# Designing an antibody against a PilZ domain protein

The surface this antibody covers is a patch of beta strands, together with neighbouring loops and the stretch leading to the target's C-terminus. The target is a PilZ domain-containing protein from Rhizobiaceae, and the binder is an Fv, made of heavy-chain and light-chain variable domains.

Target sequence: MEQPDRRRQPRLRALKAGRAILPGGHSTFDCMIRNLSPLGAKVSFESTADIPPQFRLRLEDGTTHDCAVKWRSPREIGVEFLDALAS

Starting design: VH: QVQLVQSGAEVKKPGSSVKVSCKASGGSLSYLTISWVRQAPGQGLEWMGRITFPFGTTNYAQKFQGRVTITADKSTSTAYMELSSLRSEDTAVYYCARHYYGKSGNYSPLAYWGQGTLVTVSS VL: DIQMTQSPSSVSASVGDRVTITCRASQGINNFLAWYQQTPGKAPKLLIYAASSLQSGVPSRFSGSGSGTDFTLTISSLQPEDFATYYCQQSHIVPYTFGPGTKVDIK

Modelled complex:
Amino acid sequence: MEQPDRRRQPRLRALKAGRAILPGGHSTFDCMIRNLSPLGAKVSFESTADIPPQFRLRLEDGTTHDCAVKWRSPREIGVEFLDALAS
Amino acid sequence: QVQLVQSGAEVKKPGSSVKVSCKASGGSLSYLTISWVRQAPGQGLEWMGRITFPFGTTNYAQKFQGRVTITADKSTSTAYMELSSLRSEDTAVYYCARHYYGKSGNYSPLAYWGQGTLVTVSS
Amino acid sequence: DIQMTQSPSSVSASVGDRVTITCRASQGINNFLAWYQQTPGKAPKLLIYAASSLQSGVPSRFSGSGSGTDFTLTISSLQPEDFATYYCQQSHIVPYTFGPGTKVDIK
């Protein structure tokens, strides 16, 4: 999704299904990904209470990201992709 | 309490490599994340890179890409920074610093710092 | 990369003075901004995180404000131990760049 001009109407945000995989690989949580960018995303969960400060995010297309939590609300987490390349 | 203890000062010749260690102790060591920051004499702070221990994930400032390697040993809670192809302008104090990471998930700043390691590069 | 600038580069001040230091980011960083104090020969010490949150153990004379691109550190009444160099740092996008520093000297 692209917003090249601030005078344009808001872009629709694509929702993608995903799975949060906790370190060690024994626990996973279903999630929905929004505001996806090369550097991070907003990730929705049924509950964020059990999501650790770092986790691996897997999207439906097989793409994975190592994530650190930047902010947290009861149902949403903003993440930085730790494996992203700096531009 | 929370401590970061770095290896001792080193004197190196141009073209060689240096490897500095940083051992973390105290507090929760889960989700340990260490940044390396250097400071040349009389100069400001320069962020070099970071490693996270759970996945071993690294990120480097572009200036150091190809010359810096940051690694971790989870069993000893120790991070290492190796800088290769040393030049005289690499003379600096090298700090490791630990990100503090609260449960609310704010990006933690560099809350805890090692004592620094002076690396002198001279002929 | 996000460039960080600070103003002024140095300031001469007396004990009891109010000191204001500004930091500017080349693009929006929301509130992912920290302030550090460094005295000569020592490692930096965290003062403020998340633009305005005071780190545990830091005196209340230190305060931070701002969001987006423009940020301010204020020392309401300068004490002898506050003569140091102050750095801002953004943690929004890697590399987590520092500002160039502001030296606060005794007048």
């Amino acid at each position: 999704m692209e917003q090249p001009d601030r005078r344009r109407q808001p872009r629709l945000r694509a929702l993608k299904a995903g799975r949060a995989i906790l370190p060690g690989g024994h626990s996973t949580f279903d999630c929905m990904i929004r505001n996806l960018s090369p550097l991070g995303a907003k990730v929705s969960f049924e509950s964020t209470a059990d999501i650790p400060p770092q986790f691996r995010l897997r999207l439906e297309d097989g793409t994975t990201h190592d994530c650190a939590v930047k902010w947290r609300s009861p149902r949403e987490i903003g993440v930085e992709f730790l494996d992203a390349l700096a531009s | 309490q929370v401590q970061l203890v770095q290896s001792g000062a080193e004197v190196k010749k141009p073209g060689s490599s240096v490897k500095v260690s940083c051992k973390a102790s105290g507090g929760s060591l889960s989700y340990l994340t260490i940044s390396w920051v250097r400071q040349a004499p009389g100069q400001g702070l320069e962020w070099m890179g970071r490693i996270t221990f759970p996945f071993g994930t690294t990120n480097y400032a572009q200036k150091f890409q190809g010359r810096v390697t940051i690694t971790a040993d989870k069993s000893t809670s120790t991070a290492y920074m190796e800088l290769s192809s040393l030049r005289s302008e690499d003379t600096a104090v090298y700090y490791c610093a630990r990100h503090y990471y609260g449960k609310s998930g704010n990006y933690s700043p560099l809350a805890y710092w090692g004592q620094g390691t002076l690396v002198t590069v001279s002929s | 990369d996000i460039q960080m600038t600070q103003s002024p580069s140095s300031v001469s001040a007396s004990v009891g003075d109010r000191v204001t230091i500004t930091c500017r980011a080349s693009q929006g960083i929301n509130n992912f901004l920290a302030w550090y104090q460094q005295t000569p020969g020592k490692a930096p010490k965290l003062l403020i995180y998340a633009a305005s949150s005071l780190q545990s153990g830091v005196p209340s004379r230190f305060s931070g404000s701002g969001s987006g691109t423009d940020f301010t550190l204020t020392i309401s009444s300068l004490q002898p131990e506050d003569f140091a160099t102050y750095y801002c740092q953004q943690s929004h996008i890697v590399p987590y760049t520092f500002g160039p520093g502001t030296k606060v000297d005794i007048k």

All structures and binding effects here are computed predictions, not experimental results. Residues are numbered sequentially along each chain, without a standard antibody scheme. Each step is compared with the parent, the best design up to that point.

## Step 1: heavy-chain Y101->F

What does removing a hydroxyl from CDR-H3 do? Heavy-chain Y101->F is predicted to impair binding, and the parent stays.

Tyrosine and phenylalanine both pack against target P53, so the contacts do not explain the difference. The hydroxyl may suit a partly polar setting.

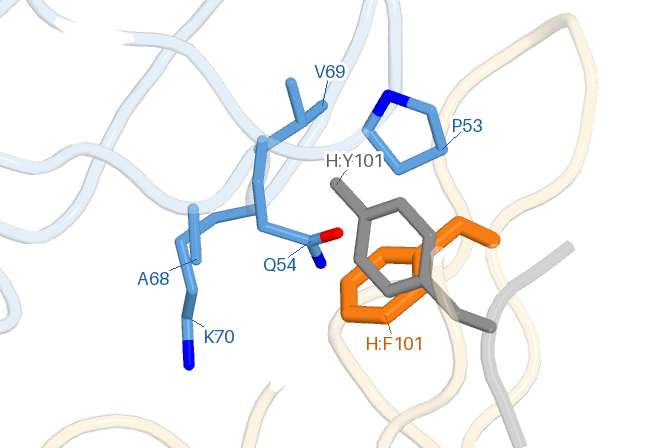
Heavy-chain Y101->F near target P53 and V69, with the old side chain in gray, the new one in orange and target residues in blue. Here and below, any dashes link polar atoms that lie close in one sampled model; the text counts only contacts that most of the models share.

## Step 2: heavy-chain Y31->S

How does a small polar residue fare in CDR-H1? The prediction is that heavy-chain Y31->S impairs binding, so it is dropped.

The tyrosine lies against target P23, P52, P53 and Q54, and its backbone hydrogen-bonds to Q54. With serine, the complex cannot be placed reliably. Aromatic rings stack well on prolines, and serine is probably too small to cover this cluster.

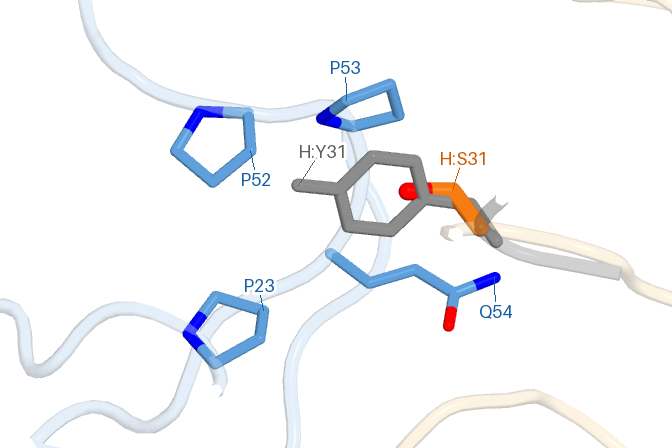
Heavy-chain Y31->S beside target P23, P52, P53 and Q54.

## Step 3: heavy-chain F55->H

What happens with a different ring in CDR-H2? Heavy-chain F55->H is predicted to impair binding severely and is rejected.

The parent's phenylalanine spreads over target P23, Q54, F55, R56 and D66, whereas the variant has no dependable docking position. Histidine is smaller and more polar, which suggests that this spot favors a broad nonpolar face.

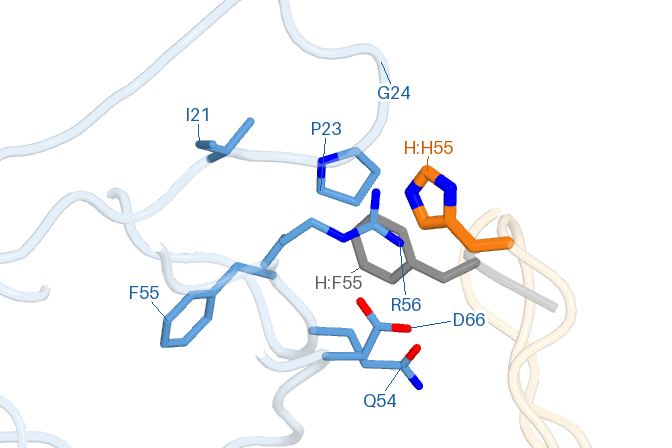
Heavy-chain F55->H, laid onto the parent's pose, near target P23, Q54, F55, R56 and D66.

## Step 4: heavy-chain R50->Q

What follows when CDR-H2 gives up a positive charge? A large impairment of binding is predicted for heavy-chain R50->Q, and arginine stays.

R50 forms a salt bridge with target E80. Neutral, shorter glutamine cannot supply that pairing, and the variant's placement becomes uncertain. The salt bridge probably helps anchor the antibody.

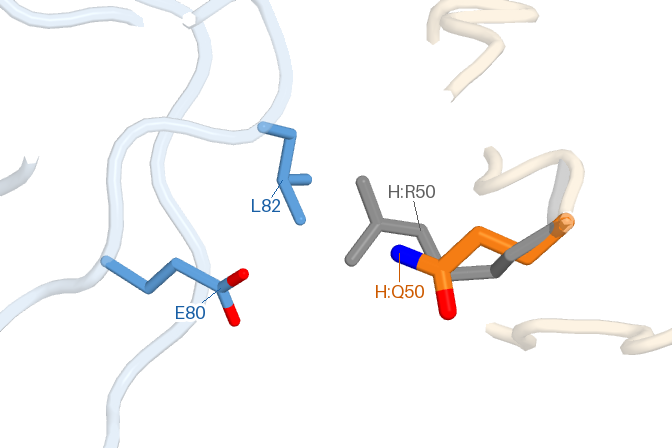
Heavy-chain R50->Q, laid onto the parent's pose, near target E80 and L82.

## Step 5: heavy-chain Y100->D and light-chain V94->I

What comes of an acid in CDR-H3 and a longer branched residue in CDR-L3? Heavy-chain Y100->D with light-chain V94->I is predicted to improve binding, and this variant becomes the parent.

Neither residue at heavy-chain 100 keeps a stable contact with the target. Light-chain V94 grazes target E80, while I94 brushes target L85, a more natural partner for a hydrocarbon side chain. Meanwhile, heavy-chain K103 loses its backbone hydrogen bond to target R72. These contacts explain little of the gain, and neither mutation can be credited alone.

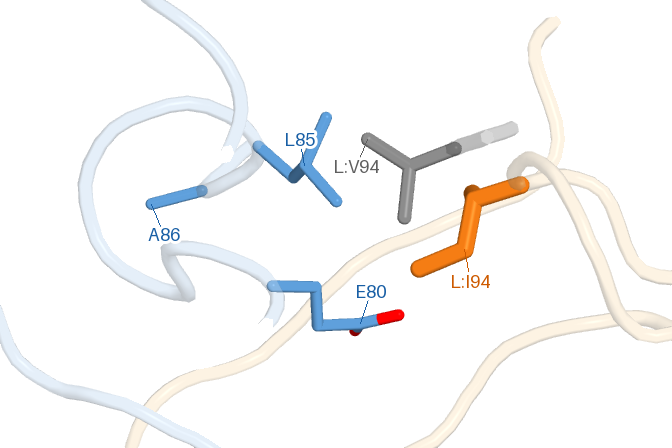
Light-chain V94->I near target E80, L85 and A86.

## Step 6: heavy-chain N59->L

How does a nonpolar residue compare with an amide in CDR-H2? Heavy-chain N59->L is expected to impair binding and is not kept.

Asparagine both rests against target L85 and hydrogen-bonds to its backbone. Leucine keeps only the packing. Although heavy-chain T57 gains contact with target D83, this apparently does not make up for the missing bond.

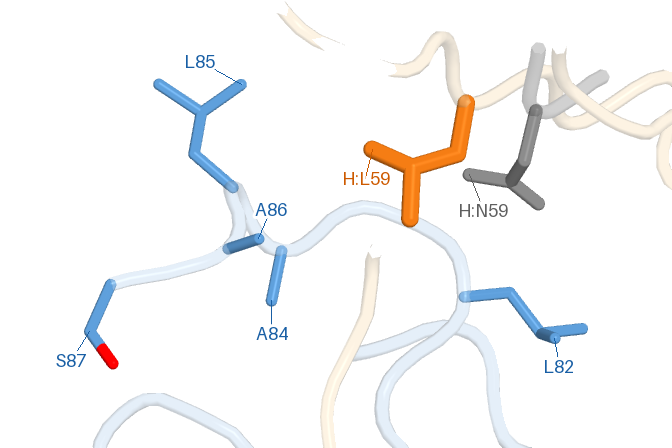
Heavy-chain N59->L beside target L82, A84 and L85.

## Step 7: heavy-chain Y107->F and light-chain F32->S

What is the effect of trimming aromatic residues in CDR-H3 and CDR-L1? Together, heavy-chain Y107->F and light-chain F32->S are predicted to impair binding, leaving the parent unchanged.

Both original rings pack against target K70, whose long hydrocarbon stem suits aromatic neighbours. Heavy-chain F107 still does so, but light-chain S32 hardly reaches it. Light-chain I93 picks up contact with target L39. Reduced cover on K70 is a plausible cause, though the lost hydroxyl may also matter.

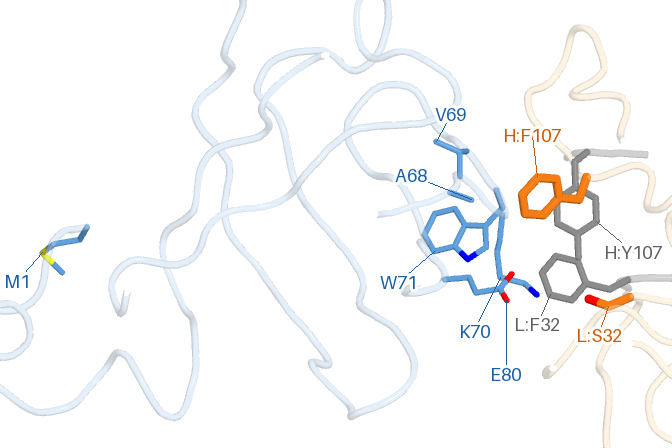
Heavy-chain Y107->F and light-chain F32->S around target K70, W71 and E80.

## Step 8: heavy-chain Y101->N

What if a small amide replaces this CDR-H3 ring? Heavy-chain Y101->N is predicted to impair binding, so tyrosine remains.

In the current parent, Y101 reaches both target P53 and V69, while asparagine touches only P53. Since phenylalanine also fares worse, the position seems to favor the full tyrosine, with both its ring and its polar tip.

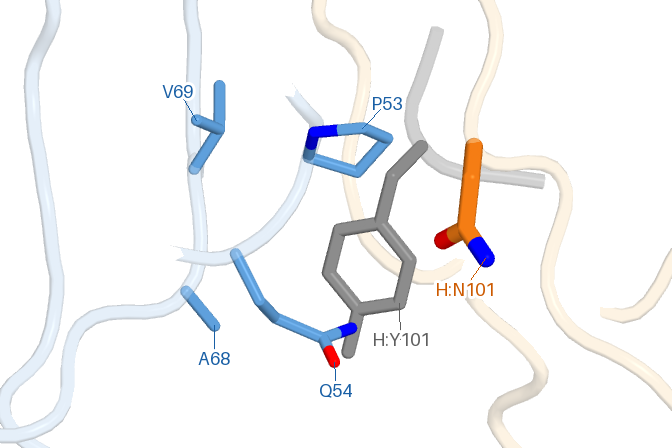
Heavy-chain Y101->N near target P53 and V69.

## Step 9: heavy-chain Y31->Q and G105->Q

How do glutamines in CDR-H1 and CDR-H3 fare? Heavy-chain Y31->Q with G105->Q is predicted to impair binding greatly, and both are discarded.

Q31 retains contact with target P53 but gives up P23, P52 and Q54. At heavy-chain 105, the backbone-to-backbone hydrogen bond with target R72 survives. The shrunken contact at 31 echoes the serine result, although replacing a flexible glycine could add its own cost.

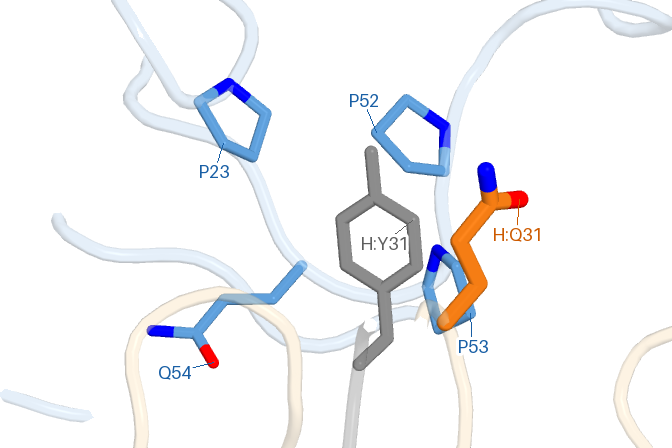
Heavy-chain Y31->Q beside target P23, P52, P53 and Q54.

## Step 10: heavy-chain Y31->F and F55->N

What results from phenylalanine in CDR-H1 and asparagine in CDR-H2? For heavy-chain Y31->F with F55->N, the model predicts sharply impaired binding, and the parent stands.

The original Y31 covers target P23, P52, P53 and Q54, and heavy-chain F55 covers target Q54, F55, R56 and D66. The variant yields no trustworthy arrangement. Given step 3, losing the ring at 55 could be enough, so this says little about phenylalanine at 31.

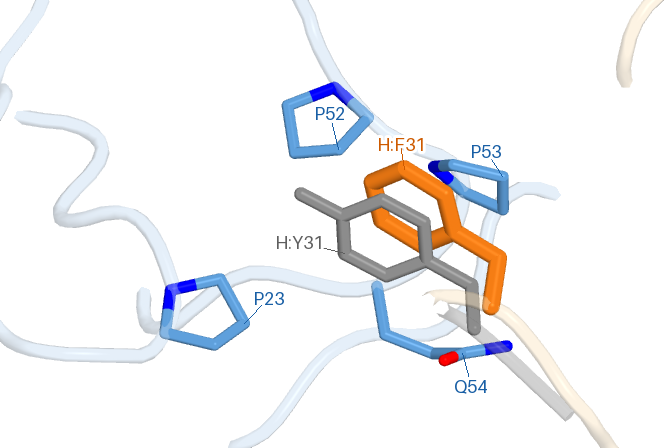
Heavy-chain Y31->F, laid onto the parent's pose, near target P23, P52, P53 and Q54.

## Step 11: heavy-chain N59->T and light-chain I94->L

What do modest swaps in CDR-H2 and CDR-L3 bring? Heavy-chain N59->T with light-chain I94->L is predicted to impair binding and is set aside.

T59 still packs against target L85, but its hydrogen bond goes to the backbone of L82 instead of L85. Light-chain 94 trades a faint contact with target L85 for faint ones with A84 and A86. The antibody shifts, bringing heavy-chain T57 against target D83 and giving light-chain H92 a backbone hydrogen bond to target K70. A poorer fit around L85 may outweigh these additions, but either mutation could be responsible.

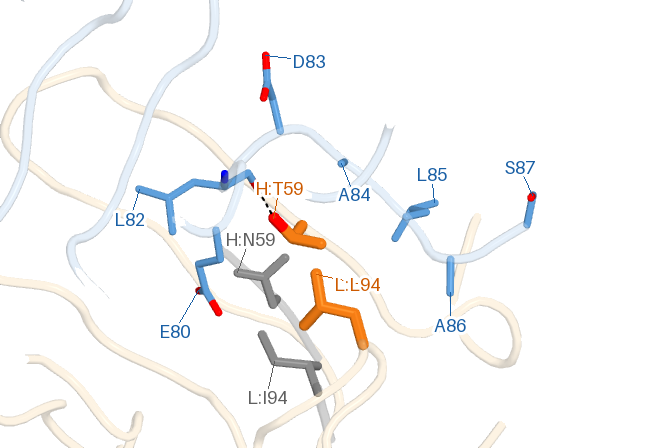
Heavy-chain N59->T and light-chain I94->L along target L82, A84, L85 and A86.

## Step 12: heavy-chain F55->E and G105->S

What happens with an acid in CDR-H2 and a serine in CDR-H3? Heavy-chain F55->E with G105->S is predicted to impair binding substantially, and neither is retained.

In the parent, heavy-chain F55 lies across target Q54, F55, R56 and D66, and G105 pairs with the backbone of target R72. The variant cannot be positioned with confidence. Glutamate might seem a partner for R56, but it removes the ring and puts negative charge near D66. The serine's share is unknown.

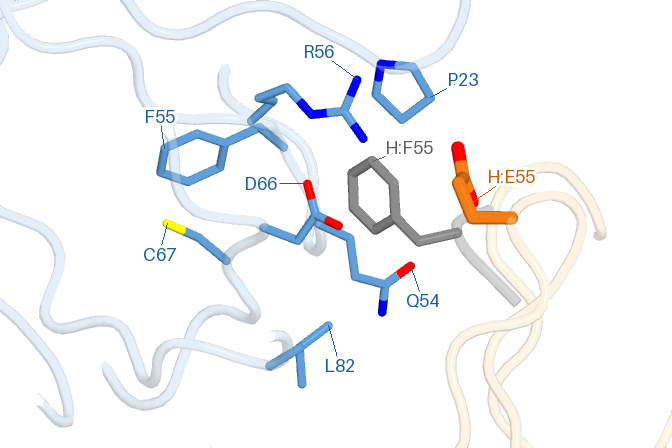
Heavy-chain F55->E, laid onto the parent's pose, near target Q54, F55, R56 and D66.

## Step 13: heavy-chain P54->V

What does exchanging a CDR-H2 proline do? Heavy-chain P54->V is predicted to improve binding and is carried into the new parent.

Proline touches target P23 and Q54, while valine here touches only Q54. Next door, however, heavy-chain F55 gains packing against target L82. Removing proline's backbone constraint may let the loop seat that ring better.

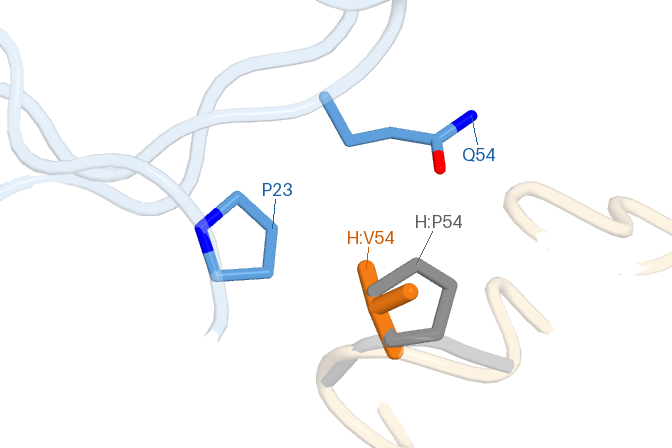
Heavy-chain P54->V beside target P23 and Q54.

## Step 14: heavy-chain T52->N and light-chain I94->K

How do an amide in CDR-H2 and a lysine in CDR-L3 perform? Predicted binding is impaired by heavy-chain T52->N with light-chain I94->K, so the pair is dropped.

T52 packs against target Q54 and L82; asparagine keeps L82 and hydrogen-bonds to Q54. Light-chain I94, by now packed against target L85, gives way to a lysine that bonds to the backbone of target F81. Heavy-chain V54 also loses contact with target Q54. The new hydrogen bonds apparently fail to repay the lost packing, perhaps because polar groups must shed water to form them.

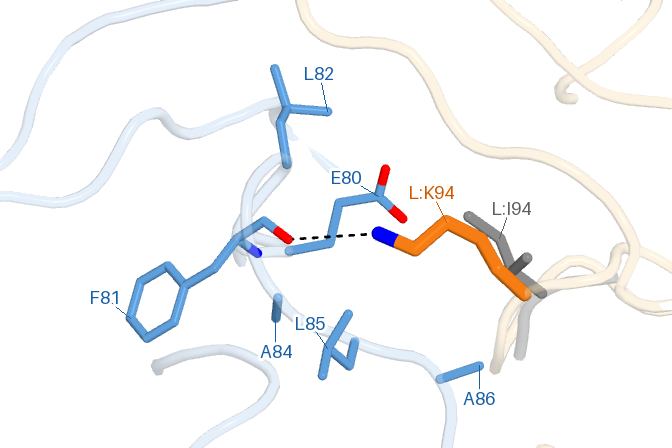
Light-chain I94->K near target E80, F81 and L85.

## Step 15: heavy-chain N106->Y and light-chain N30->R

What do larger side chains in CDR-H3 and CDR-L1 bring? Heavy-chain N106->Y with light-chain N30->R is predicted to improve binding, and both enter the parent.

N106 only skims target K70 and W71, whereas tyrosine packs against W71. Light-chain N30 has no lasting target contact, while arginine lightly touches the same tryptophan. An indole ring suits both aromatic and positively charged neighbours, so better cover of W71 is a likely explanation, though the mutations are not tested separately.

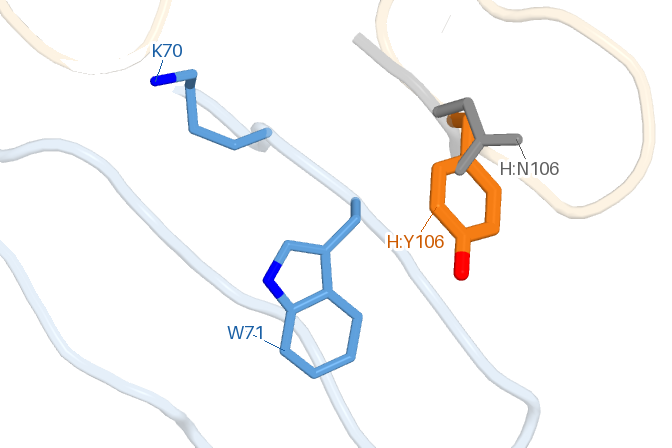
Heavy-chain N106->Y beside target K70 and W71.

## Step 16: heavy-chain F55->L

How does an aliphatic residue compare with the CDR-H2 ring? Heavy-chain F55->L is predicted to impair binding, and phenylalanine stays.

Leucine retains target Q54 and D66 but loses target F55, R56 and L82, while heavy-chain T57 gains a hydrogen bond to target D66. Nonpolar character alone seems insufficient without the ring's breadth.

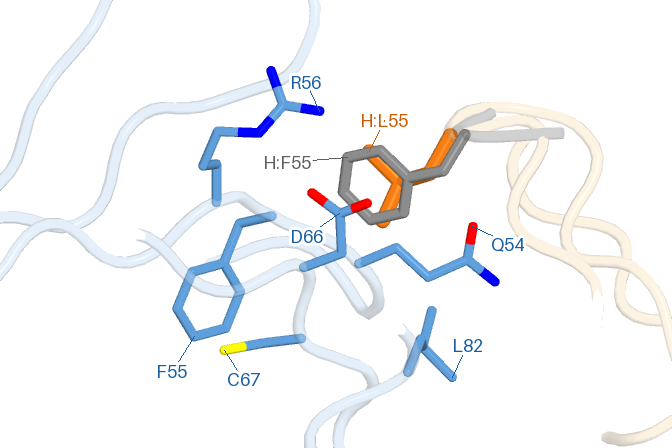
Heavy-chain F55->L near target Q54, F55, R56, D66 and L82.

## The resulting design

The best design comes from step 15 and carries heavy-chain P54->V, Y100->D and N106->Y, with light-chain N30->R and V94->I. It is predicted to bind far better than the starting design, and its interface is modelled with confidence.

Final design: VH: QVQLVQSGAEVKKPGSSVKVSCKASGGSLSYLTISWVRQAPGQGLEWMGRITFVFGTTNYAQKFQGRVTITADKSTSTAYMELSSLRSEDTAVYYCARHDYGKSGYYSPLAYWGQGTLVTVSS VL: DIQMTQSPSSVSASVGDRVTITCRASQGIRNFLAWYQQTPGKAPKLLIYAASSLQSGVPSRFSGSGSGTDFTLTISSLQPEDFATYYCQQSHIIPYTFGPGTKVDIK

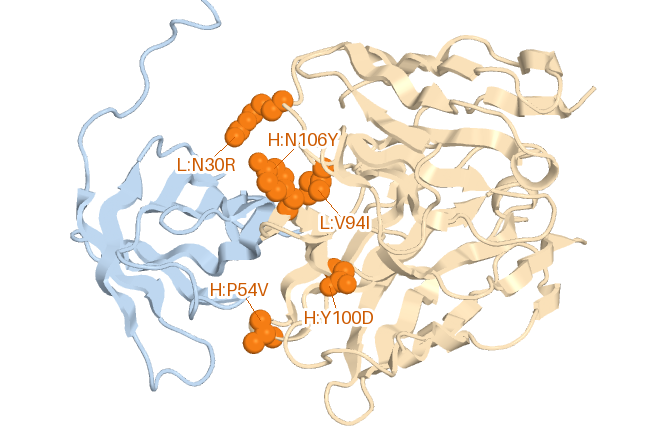
The whole final complex, with the target in pale blue, the binder in pale orange and side chains that differ from the start as orange spheres.

## What this target wants from a binder

The predictions favor broad aromatic cover: heavy-chain Y31 on the target's proline cluster, heavy-chain F55 across target Q54, F55, R56, D66 and L82, and heavy-chain Y101 on target P53 and V69. In the final model, Y101 also hydrogen-bonds to the V69 backbone. Heavy-chain Y106 and Y107 and light-chain F32 surround target K70 and W71, though their support comes from paired mutations.

The favored polar anchors are heavy-chain R50, paired with target E80, and heavy-chain N59, bonded to the backbone around target L85. Valine is preferred to proline at heavy-chain 54, and light-chain I94 appears to suit target L85.

The predictions argue against shrinking the aromatic side chains, neutralizing heavy-chain R50, placing polar or acidic residues at heavy-chain 55, and trading established packing for new hydrogen bonds.